Mutations in a nanobody designed against a universal stress protein

Target, a universal stress protein from Actinomycetes: MNPTGPVLVGIDSSENAKSALRWAAGYARHVGVDVEAVIAWDVPATYGYAMVTTPDPPEYEEFAAAALRSTVLEVLGEDAAVVQRTVRGHPAQVLVEATWVASLLVVGSRGHGSWGAALLGSVSQHCVQQAHCPVVVIPHGVTA

Starting nanobody, numbered sequentially along the chain: EVQLVESGGGLVQAGGSLRLSCVASGITISNSILAWYRQPPGNERDWVATILGERTAYADSVKGRFTVSRDNAKNTLYLQMNSLEPEDTATYYCWDTYDRIWGQGTLVTVSS

The two are predicted to dock like this:
């Protein structure tokens, strides 16, 4: 853990992640630390011969960067003082490892594609159990 | 195929310095979370340092003495180790969060 490090926010284009970003930005401004928004990206696994039109890794990063930029713009507007990071890897592993350099991790309770009666999606559950700094979980369905 | 190759280890007197390198292939380190770990003889691997972008963090036992850095153009992670102590004797490994793989390690021996 880095007590003077940034507040990290996990982003996956979900409405829950937008609520997490909004909360994190308000908190970070109040306590006077930086905010860093992190999106994890990866290339799909190839099964057999079929990946004829799959974008190259730099294109996947660009897609993730665009999604992150759009989310930050939508939630916080232009000129928001938020560092935007694209990190290659599985979302849960990326966020957990990033907590070594952070003072706080903020995530939604559920991520992209998650739905159902479960209290936490797999990514948020992994972060709560394995993070190297405190974790704030923003509940699904909470709006600002 | 992702590979991590550590180098720069050796025998050094207490108080001395070494710079370790980890050359990565198959990944681009600028968009990865990378770390150094070490395994003292007969013990478990211990976390030493992590780097994400310009952010770094260090284990308490090495703060102020060790510096992690990277050169994106050379796809290389570094660990500058100063004021070495006999307790720093270990095999040092770099680690990549994406593939969860280790390099082969490089041995550092600090003599008193």
């Amino acid at each position: 853990m880095n007590p003077t490090g940034p507040v990290l926010v996990g982003i996956d284009s979900s409405e829950n992640a937008k609520s997490a970003l909004r909360w994190a930005a308000g908190y970070a401004r109040h306590v006077g630390v930086d905010v860093e928004a992190v999106i994890a990206w990866d290339v799909p696994a190839t099964y057999g011969y079929a990946m004829v039109t799959t974008p190259d890794p730099p294109e996947y990063e660009e897609f993730a960067a665009a999604a992150l930029r759009s989310t930050v713009l939508e939630v916080l507007g232009e000129d928001a003082a938020v560092v935007q990071r694209t990190v290659r890897g599985h979302p849960a592993q990326v966020l957990v490892e990033a907590t070594w350099v952070a003072s706080l991790l903020v995530v939604g309770s559920r991520g992209h594609g998650s739905w159902g009666a479960a209290l936490l999606g797999s990514v948020s559950q992994h972060c709560v159990q394995q993070a190297h700094c405190p974790v704030v979980v923003i509940p699904h369905g909470v709006t600002a | 195929e992702v590979q991590l190759v550590e180098s720069g280890g050796g025998l050094v007197q207490a108080g001395g310095s070494l710079r370790l390198s980890c050359v990565a292939s198959g990944i681009t380190i600028s968009n990865s979370i990378l770390a150094w770990y070490r395994q003292p003889p007969g013990n478990e691997r211990d976390w030493v340092a992590t780097i994400l972008g310009e952010r770094t963090a260090y284990a308490d036992s090495v703060k102020g003495r060790f510096t992690v850095s990277r050169d994106n153009a050379k796809n290389t992670l570094y660990l500058q180790m100063n004021s070495l102590e006999p307790e720093d004797t270990a095999t040092y490994y770099c680690w990549d969060t994406y593939d969860r793989i280790w390099g082969q390690g490089t041995l550092v021996t600090v003599s008193s």

All structures and effects described here came from a prediction model, not from measurement, and real binding may differ.

1. The first variant carried L52Q in the binder's CDR2, where leucine lay against target R85, A98 and V101. The mutation was predicted to destabilize the complex greatly. No reliable binding mode emerged, possibly because a polar amide suited the nonpolar surface of A98 and V101 poorly.

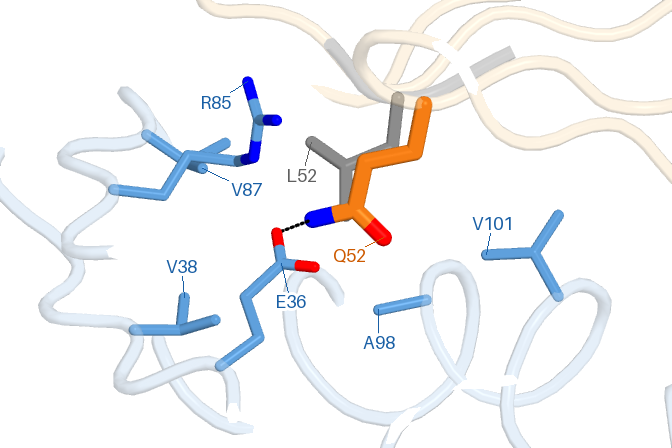
L52Q near target R85, V87, A98 and V101, with the old side chain in gray, the new one in orange and target residues in blue. These views use one predicted model apiece and draw its polar contacts as dashes; a bond that most other predictions lack is treated as absent in the text.

2. In I33K/R55H, the original isoleucine touched target V87, V94, E97 and A98, and the arginine formed salt bridges with target D34 and E36. A large predicted destabilization followed, leaving the binder's position uncertain. Burying a lysine charge or losing the salt bridges could each have been responsible.

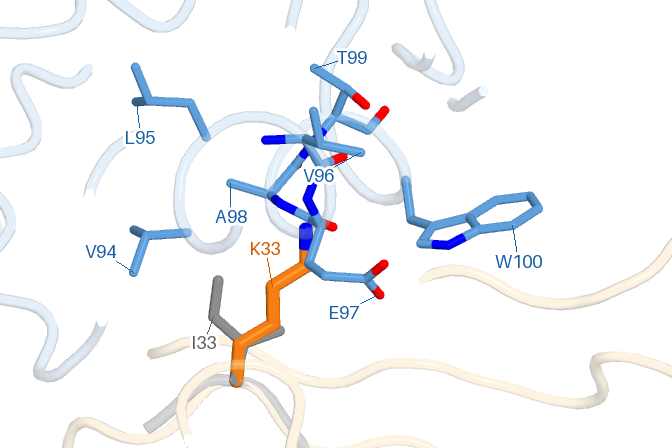
I33K, overlaid on the earlier pose, near target V94, E97 and A98.

3. I33V/L34T shortened the same isoleucine and replaced its neighbour, which had no consistent target contact. This pair was predicted to destabilize the complex. The new contacts were unresolved, but valine may have underfilled the hydrophobic patch, or threonine may have weakened the nanobody's own packing.

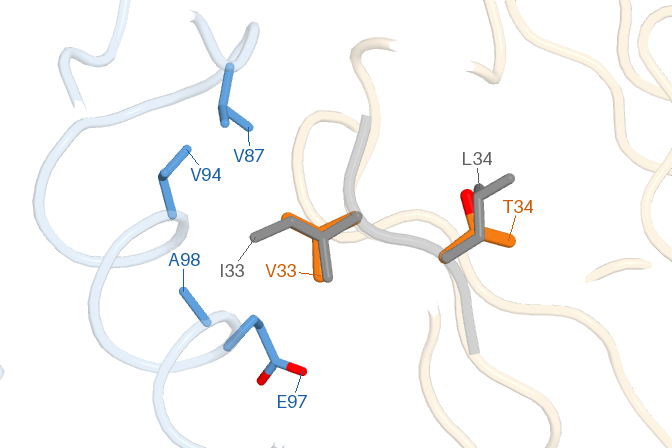
I33V/L34T on the earlier pose, with target V87, V94, E97 and A98.

4. E54R/T56P altered two peripheral CDR2 residues: E54 grazed target R85, and T56 grazed target N2 and V101. The modelled complex was strongly destabilized and had no well-defined arrangement. Repulsion from R85 and a proline-constrained backbone were both plausible causes.

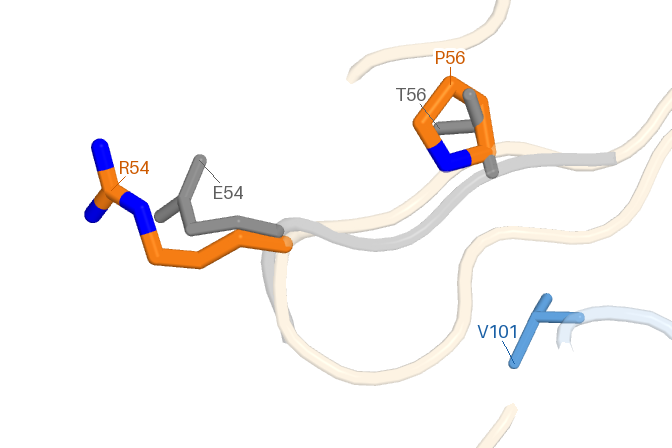
E54R/T56P on the earlier pose, beside target V101.

5. Before N31D/G53N, binder N31 formed a hydrogen bond to target E61 and a backbone-to-backbone one to target R88, while G53 only brushed target R85. The mutations were predicted to destabilize the complex severely. No dependable pose was found; aspartate may have repelled E61, or the CDR2 turn may have needed glycine's flexibility.

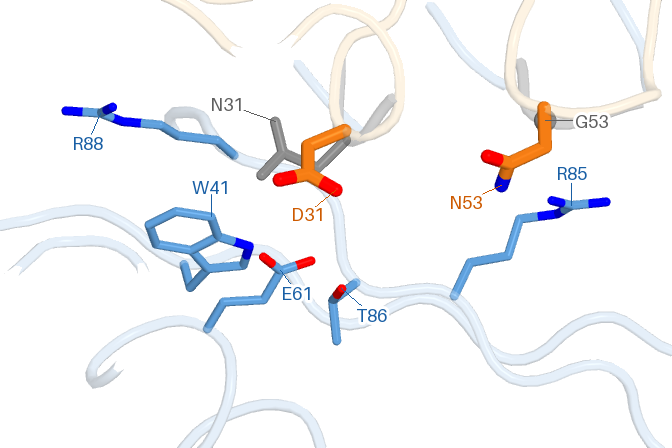
N31D/G53N on the earlier pose, near target E61, R85 and R88.

6. N31A/T56K removed the amide beside target E61 and put lysine in place of the threonine near target N2 and V101. The prediction was a much less stable complex. With no trustworthy contacts to inspect, the loss could not be assigned to either mutation.

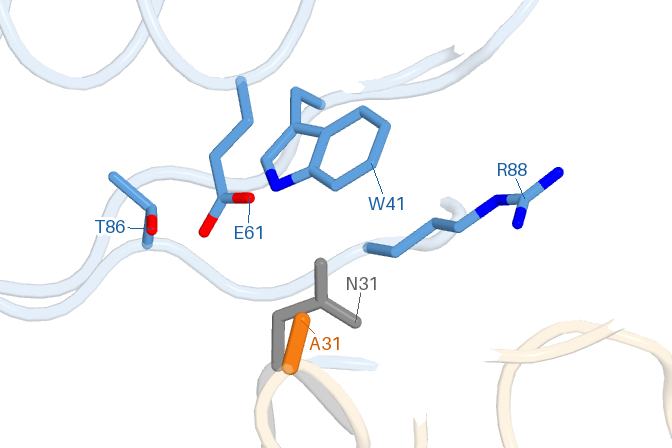
N31A with target W41, E61, T86 and R88.

7. T50W/Y98W enlarged T50, which rested on target W100, and Y98 in CDR3, which hydrogen-bonded to target D42 and R88 and touched G89. Together they were predicted to destabilize the complex greatly. The binder could not be placed reliably, perhaps because one or both indole rings were too bulky.

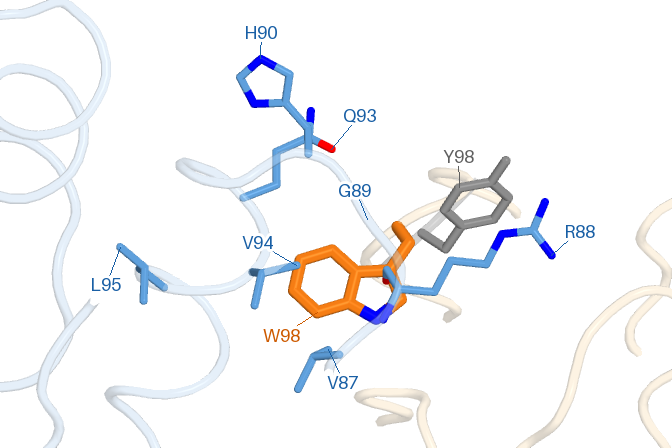
Y98W on the earlier pose, near target R88, G89, H90 and Q93.

8. N31W placed an indole in CDR1 where asparagine had bonded to target E61 and the R88 backbone. It was predicted to stabilize the complex, and this variant replaced the starting nanobody as the best design so far. W31 kept the backbone bond and packed against target W41, P57, P58 and R88. Covering this aromatic and proline-rich surface probably outweighed the lost bond to E61.

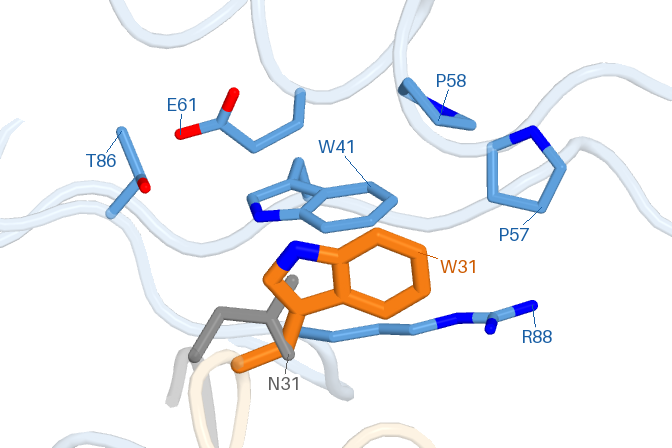
N31W among target W41, P57, P58, E61 and R88.

9. R55Y/A57G was made on the W31 design. Binder R55 paired with target D34 and E36 but lay near the like charge of target R85, and A57 touched target V101. The pair was predicted to stabilize the complex and was carried forward. Y55 hydrogen-bonded to D34 and lay against target P6, E36, V83 and V101, while G57 made little contact. Binder T56 gained a backbone hydrogen bond to target N2 and binder W95 packed against target E97, although binder R70 approached R85. Tyrosine may have suited this partly acidic, partly nonpolar patch better, but its effect was not separated from that of glycine.

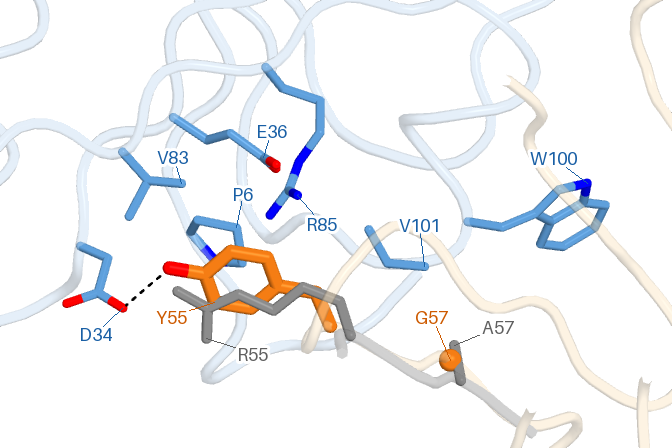
R55Y/A57G with target P6, D34, E36, V83, R85 and V101.

10. G53E/W95R replaced the glycine near target R85 and the tryptophan lying on target E97. The complex was predicted to be destabilized. E53 formed a salt bridge with R85, but R95 found no steady partner. Binder Y37 and T97 gained contacts, whereas W31, L52 and Y55 lost packing on target R88, A98 and D34, respectively. The new polar interactions apparently did not repay the lost packing.

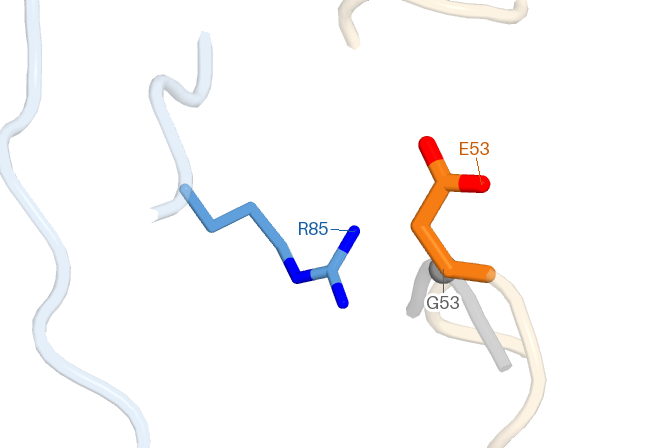
G53E beside target R85.

11. T97F/R100K changed two CDR3 residues, which touched target E97 and Q93, respectively. Predicted to stabilize the complex, this variant became the best design so far. F97 spread over target Q93, V94 and E97, while K100 scarcely reached Q93 and binder I33 lost contact with V94. The ring's broader packing was a likely cause, though neither mutation was tested alone.

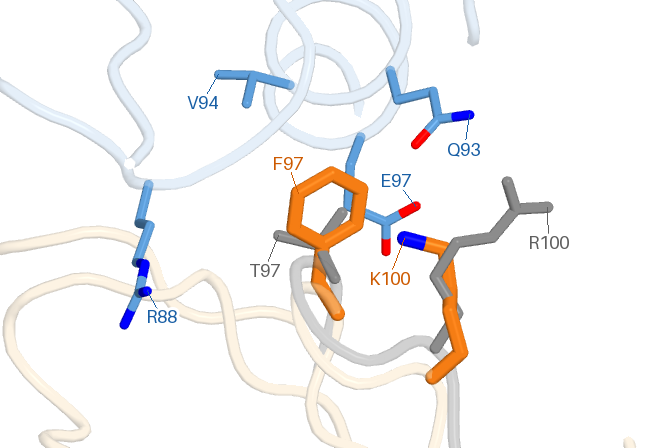
T97F/R100K with target R88, Q93, V94 and E97.

12. I33A/Y55R trimmed the isoleucine on target V87, E97 and A98 and restored arginine in place of the tyrosine bonded to target D34. Predicted stability fell sharply, and no clear pose remained. Arginine had been compatible with the starting pose, so a cavity left by alanine may have contributed.

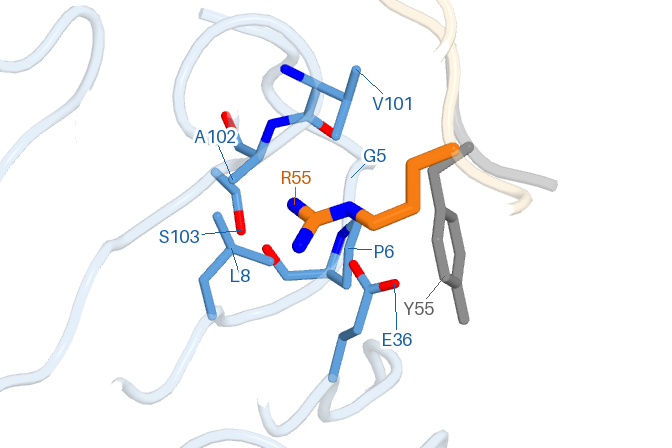
Y55R on the earlier pose, near target P6, E36 and V101.

13. T56V/F97N replaced the threonine with a backbone bond to target N2 and the ring covering target Q93, V94 and E97. The variant was predicted to destabilize the complex greatly. Its contacts were uncertain, but a small amide was unlikely to reproduce the ring's packing, and valine may also have disturbed CDR2.

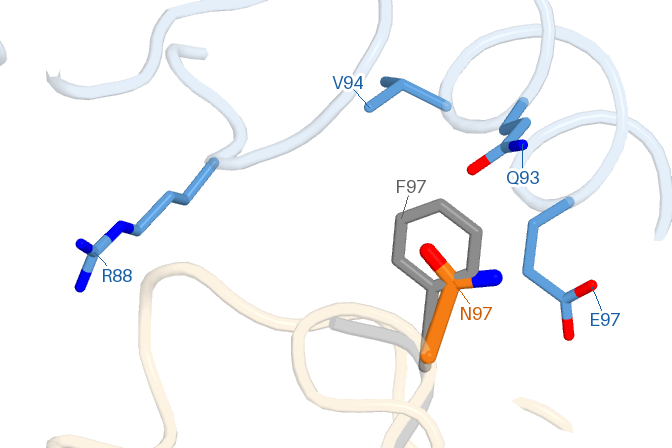
F97N on the earlier pose, with target Q93, V94 and E97.

14. G53L/Y98F added a side chain near target R85 and removed the hydroxyl from the tyrosine bonded to target D42 and R88. A large destabilization was predicted. The binder adopted a different pose, with L53 on target I11, D12, S13, I39 and A67, and F98 on target A40 to D42 and G89 to P91. Lost hydrogen bonding or a strained CDR2 turn may have disfavoured the earlier arrangement.

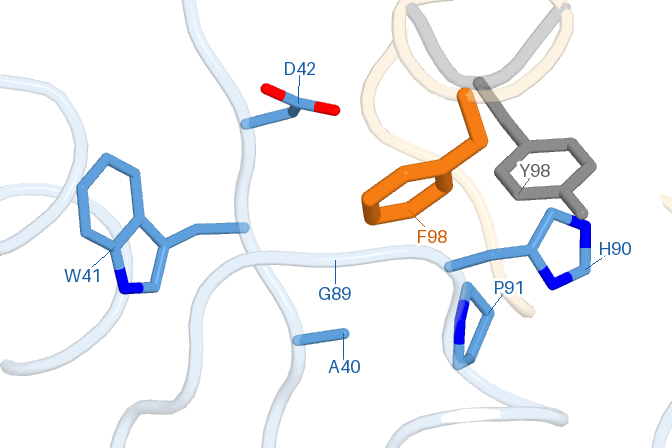
Y98F near target W41, D42, G89 and H90, with the old binder overlaid on the new pose.

15. F97R/Y98W exchanged adjacent aromatic residues, one lying on target Q93, V94 and E97, the other on target D42, R88 and G89. In the model, the complex was strongly destabilized and lacked a convincing pose. Both variants containing W98 thus fared poorly, which suggested a poor fit, although each carried a second mutation.

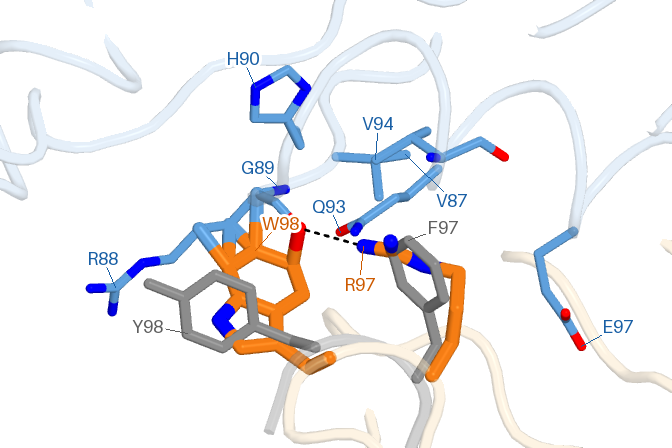
F97R/Y98W with target R88, G89, Q93, V94 and E97.

16. I33F alone introduced a ring where isoleucine met target V87, E97 and A98. This was predicted to destabilize the complex severely. The binder shifted, bringing F33 against target W41 and F63. Hydrophobicity was evidently not enough, and the original site probably lacked room for the ring.

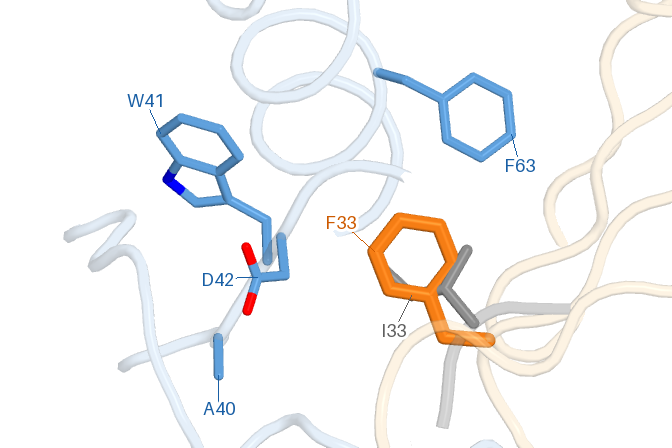
I33F near target W41 and F63, with the old binder overlaid on the new pose.

17. W31V/Y98K replaced the indole on target W41, P57, P58 and R88 and the tyrosine bonded to target D42 and R88. The computed complex was far less stable. V31 made no lasting contact, and K98 lay against the similarly charged R88, so lost packing and repulsion probably acted together.

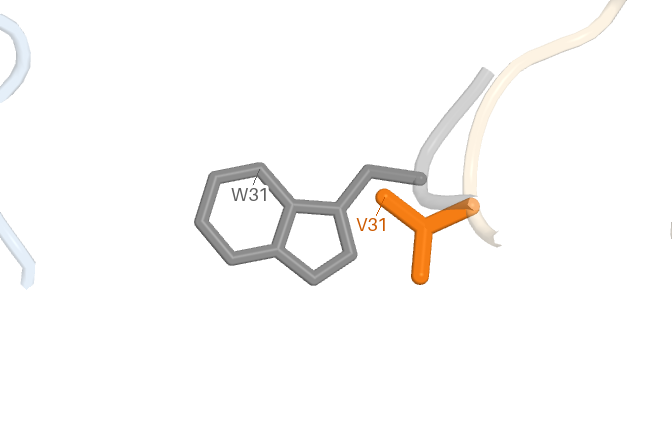
W31V, with the old binder overlaid on the new pose and no target residue close enough to draw.

18. I33N/G53Y put an amide in place of the isoleucine on target V87, E97 and A98, and a large ring in place of the glycine near target R85. The mutations were predicted to destabilize the complex greatly. In an altered pose, N33 bonded to the target D42 backbone, while Y53 bonded to the target A40 backbone and touched D12, S13, I39, A64 and A67. Lost hydrophobic packing or crowding at the turn could have displaced the binder.

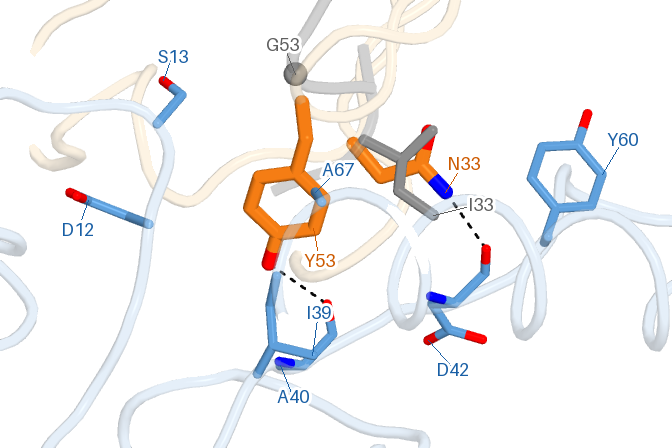
I33N/G53Y near target D12, I39, A40 and D42, with the old binder overlaid on the new pose.

The best design overall was variant 11, which carried N31W/R55Y/A57G/T97F/R100K and was predicted to form a far more stable complex than the starting nanobody.

Final sequence: EVQLVESGGGLVQAGGSLRLSCVASGITISWSILAWYRQPPGNERDWVATILGEYTGYADSVKGRFTVSRDNAKNTLYLQMNSLEPEDTATYYCWDFYDKIWGQGTLVTVSS

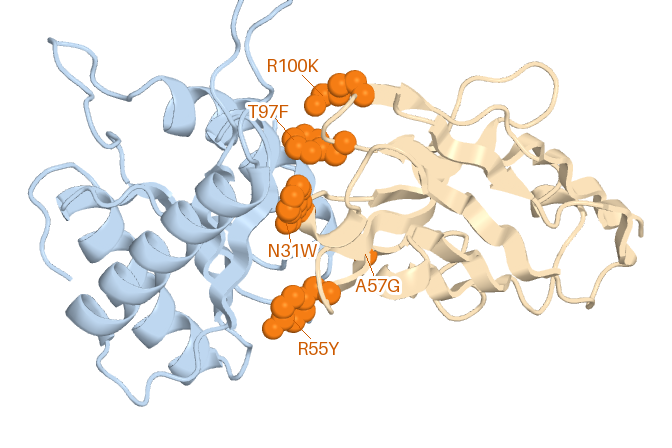
The final complex, with the target in pale blue, the binder in pale orange and side chains that differ from the start as orange spheres.

The predictions favoured aromatic side chains around a closely fitted aliphatic centre. The clearest case was binder W31 on target W41, P57, P58 and R88, the only gain traced to a single mutation. Binder Y55 on the patch around target D34 and F97 on target Q93, V94 and E97 were each favoured as part of a pair. Binder Y98 supplied a ring and hydrogen bonds at target D42 and R88, while binder W47 and T50 covered target W100 and binder W95 met target E97. At the centre, the predictions favoured medium-sized hydrophobic residues, binder I33 and L52, against target V87 and A98.

The changes most clearly disfavoured were a polar amide at binder position 52 and a phenyl ring at 33. Every other variant that replaced I33, G53 or Y98 also lost predicted stability, although always with a second mutation present. Positive charge beside target R85 or R88 appeared best avoided, and a new salt bridge brought no predicted net benefit when packing was lost alongside it.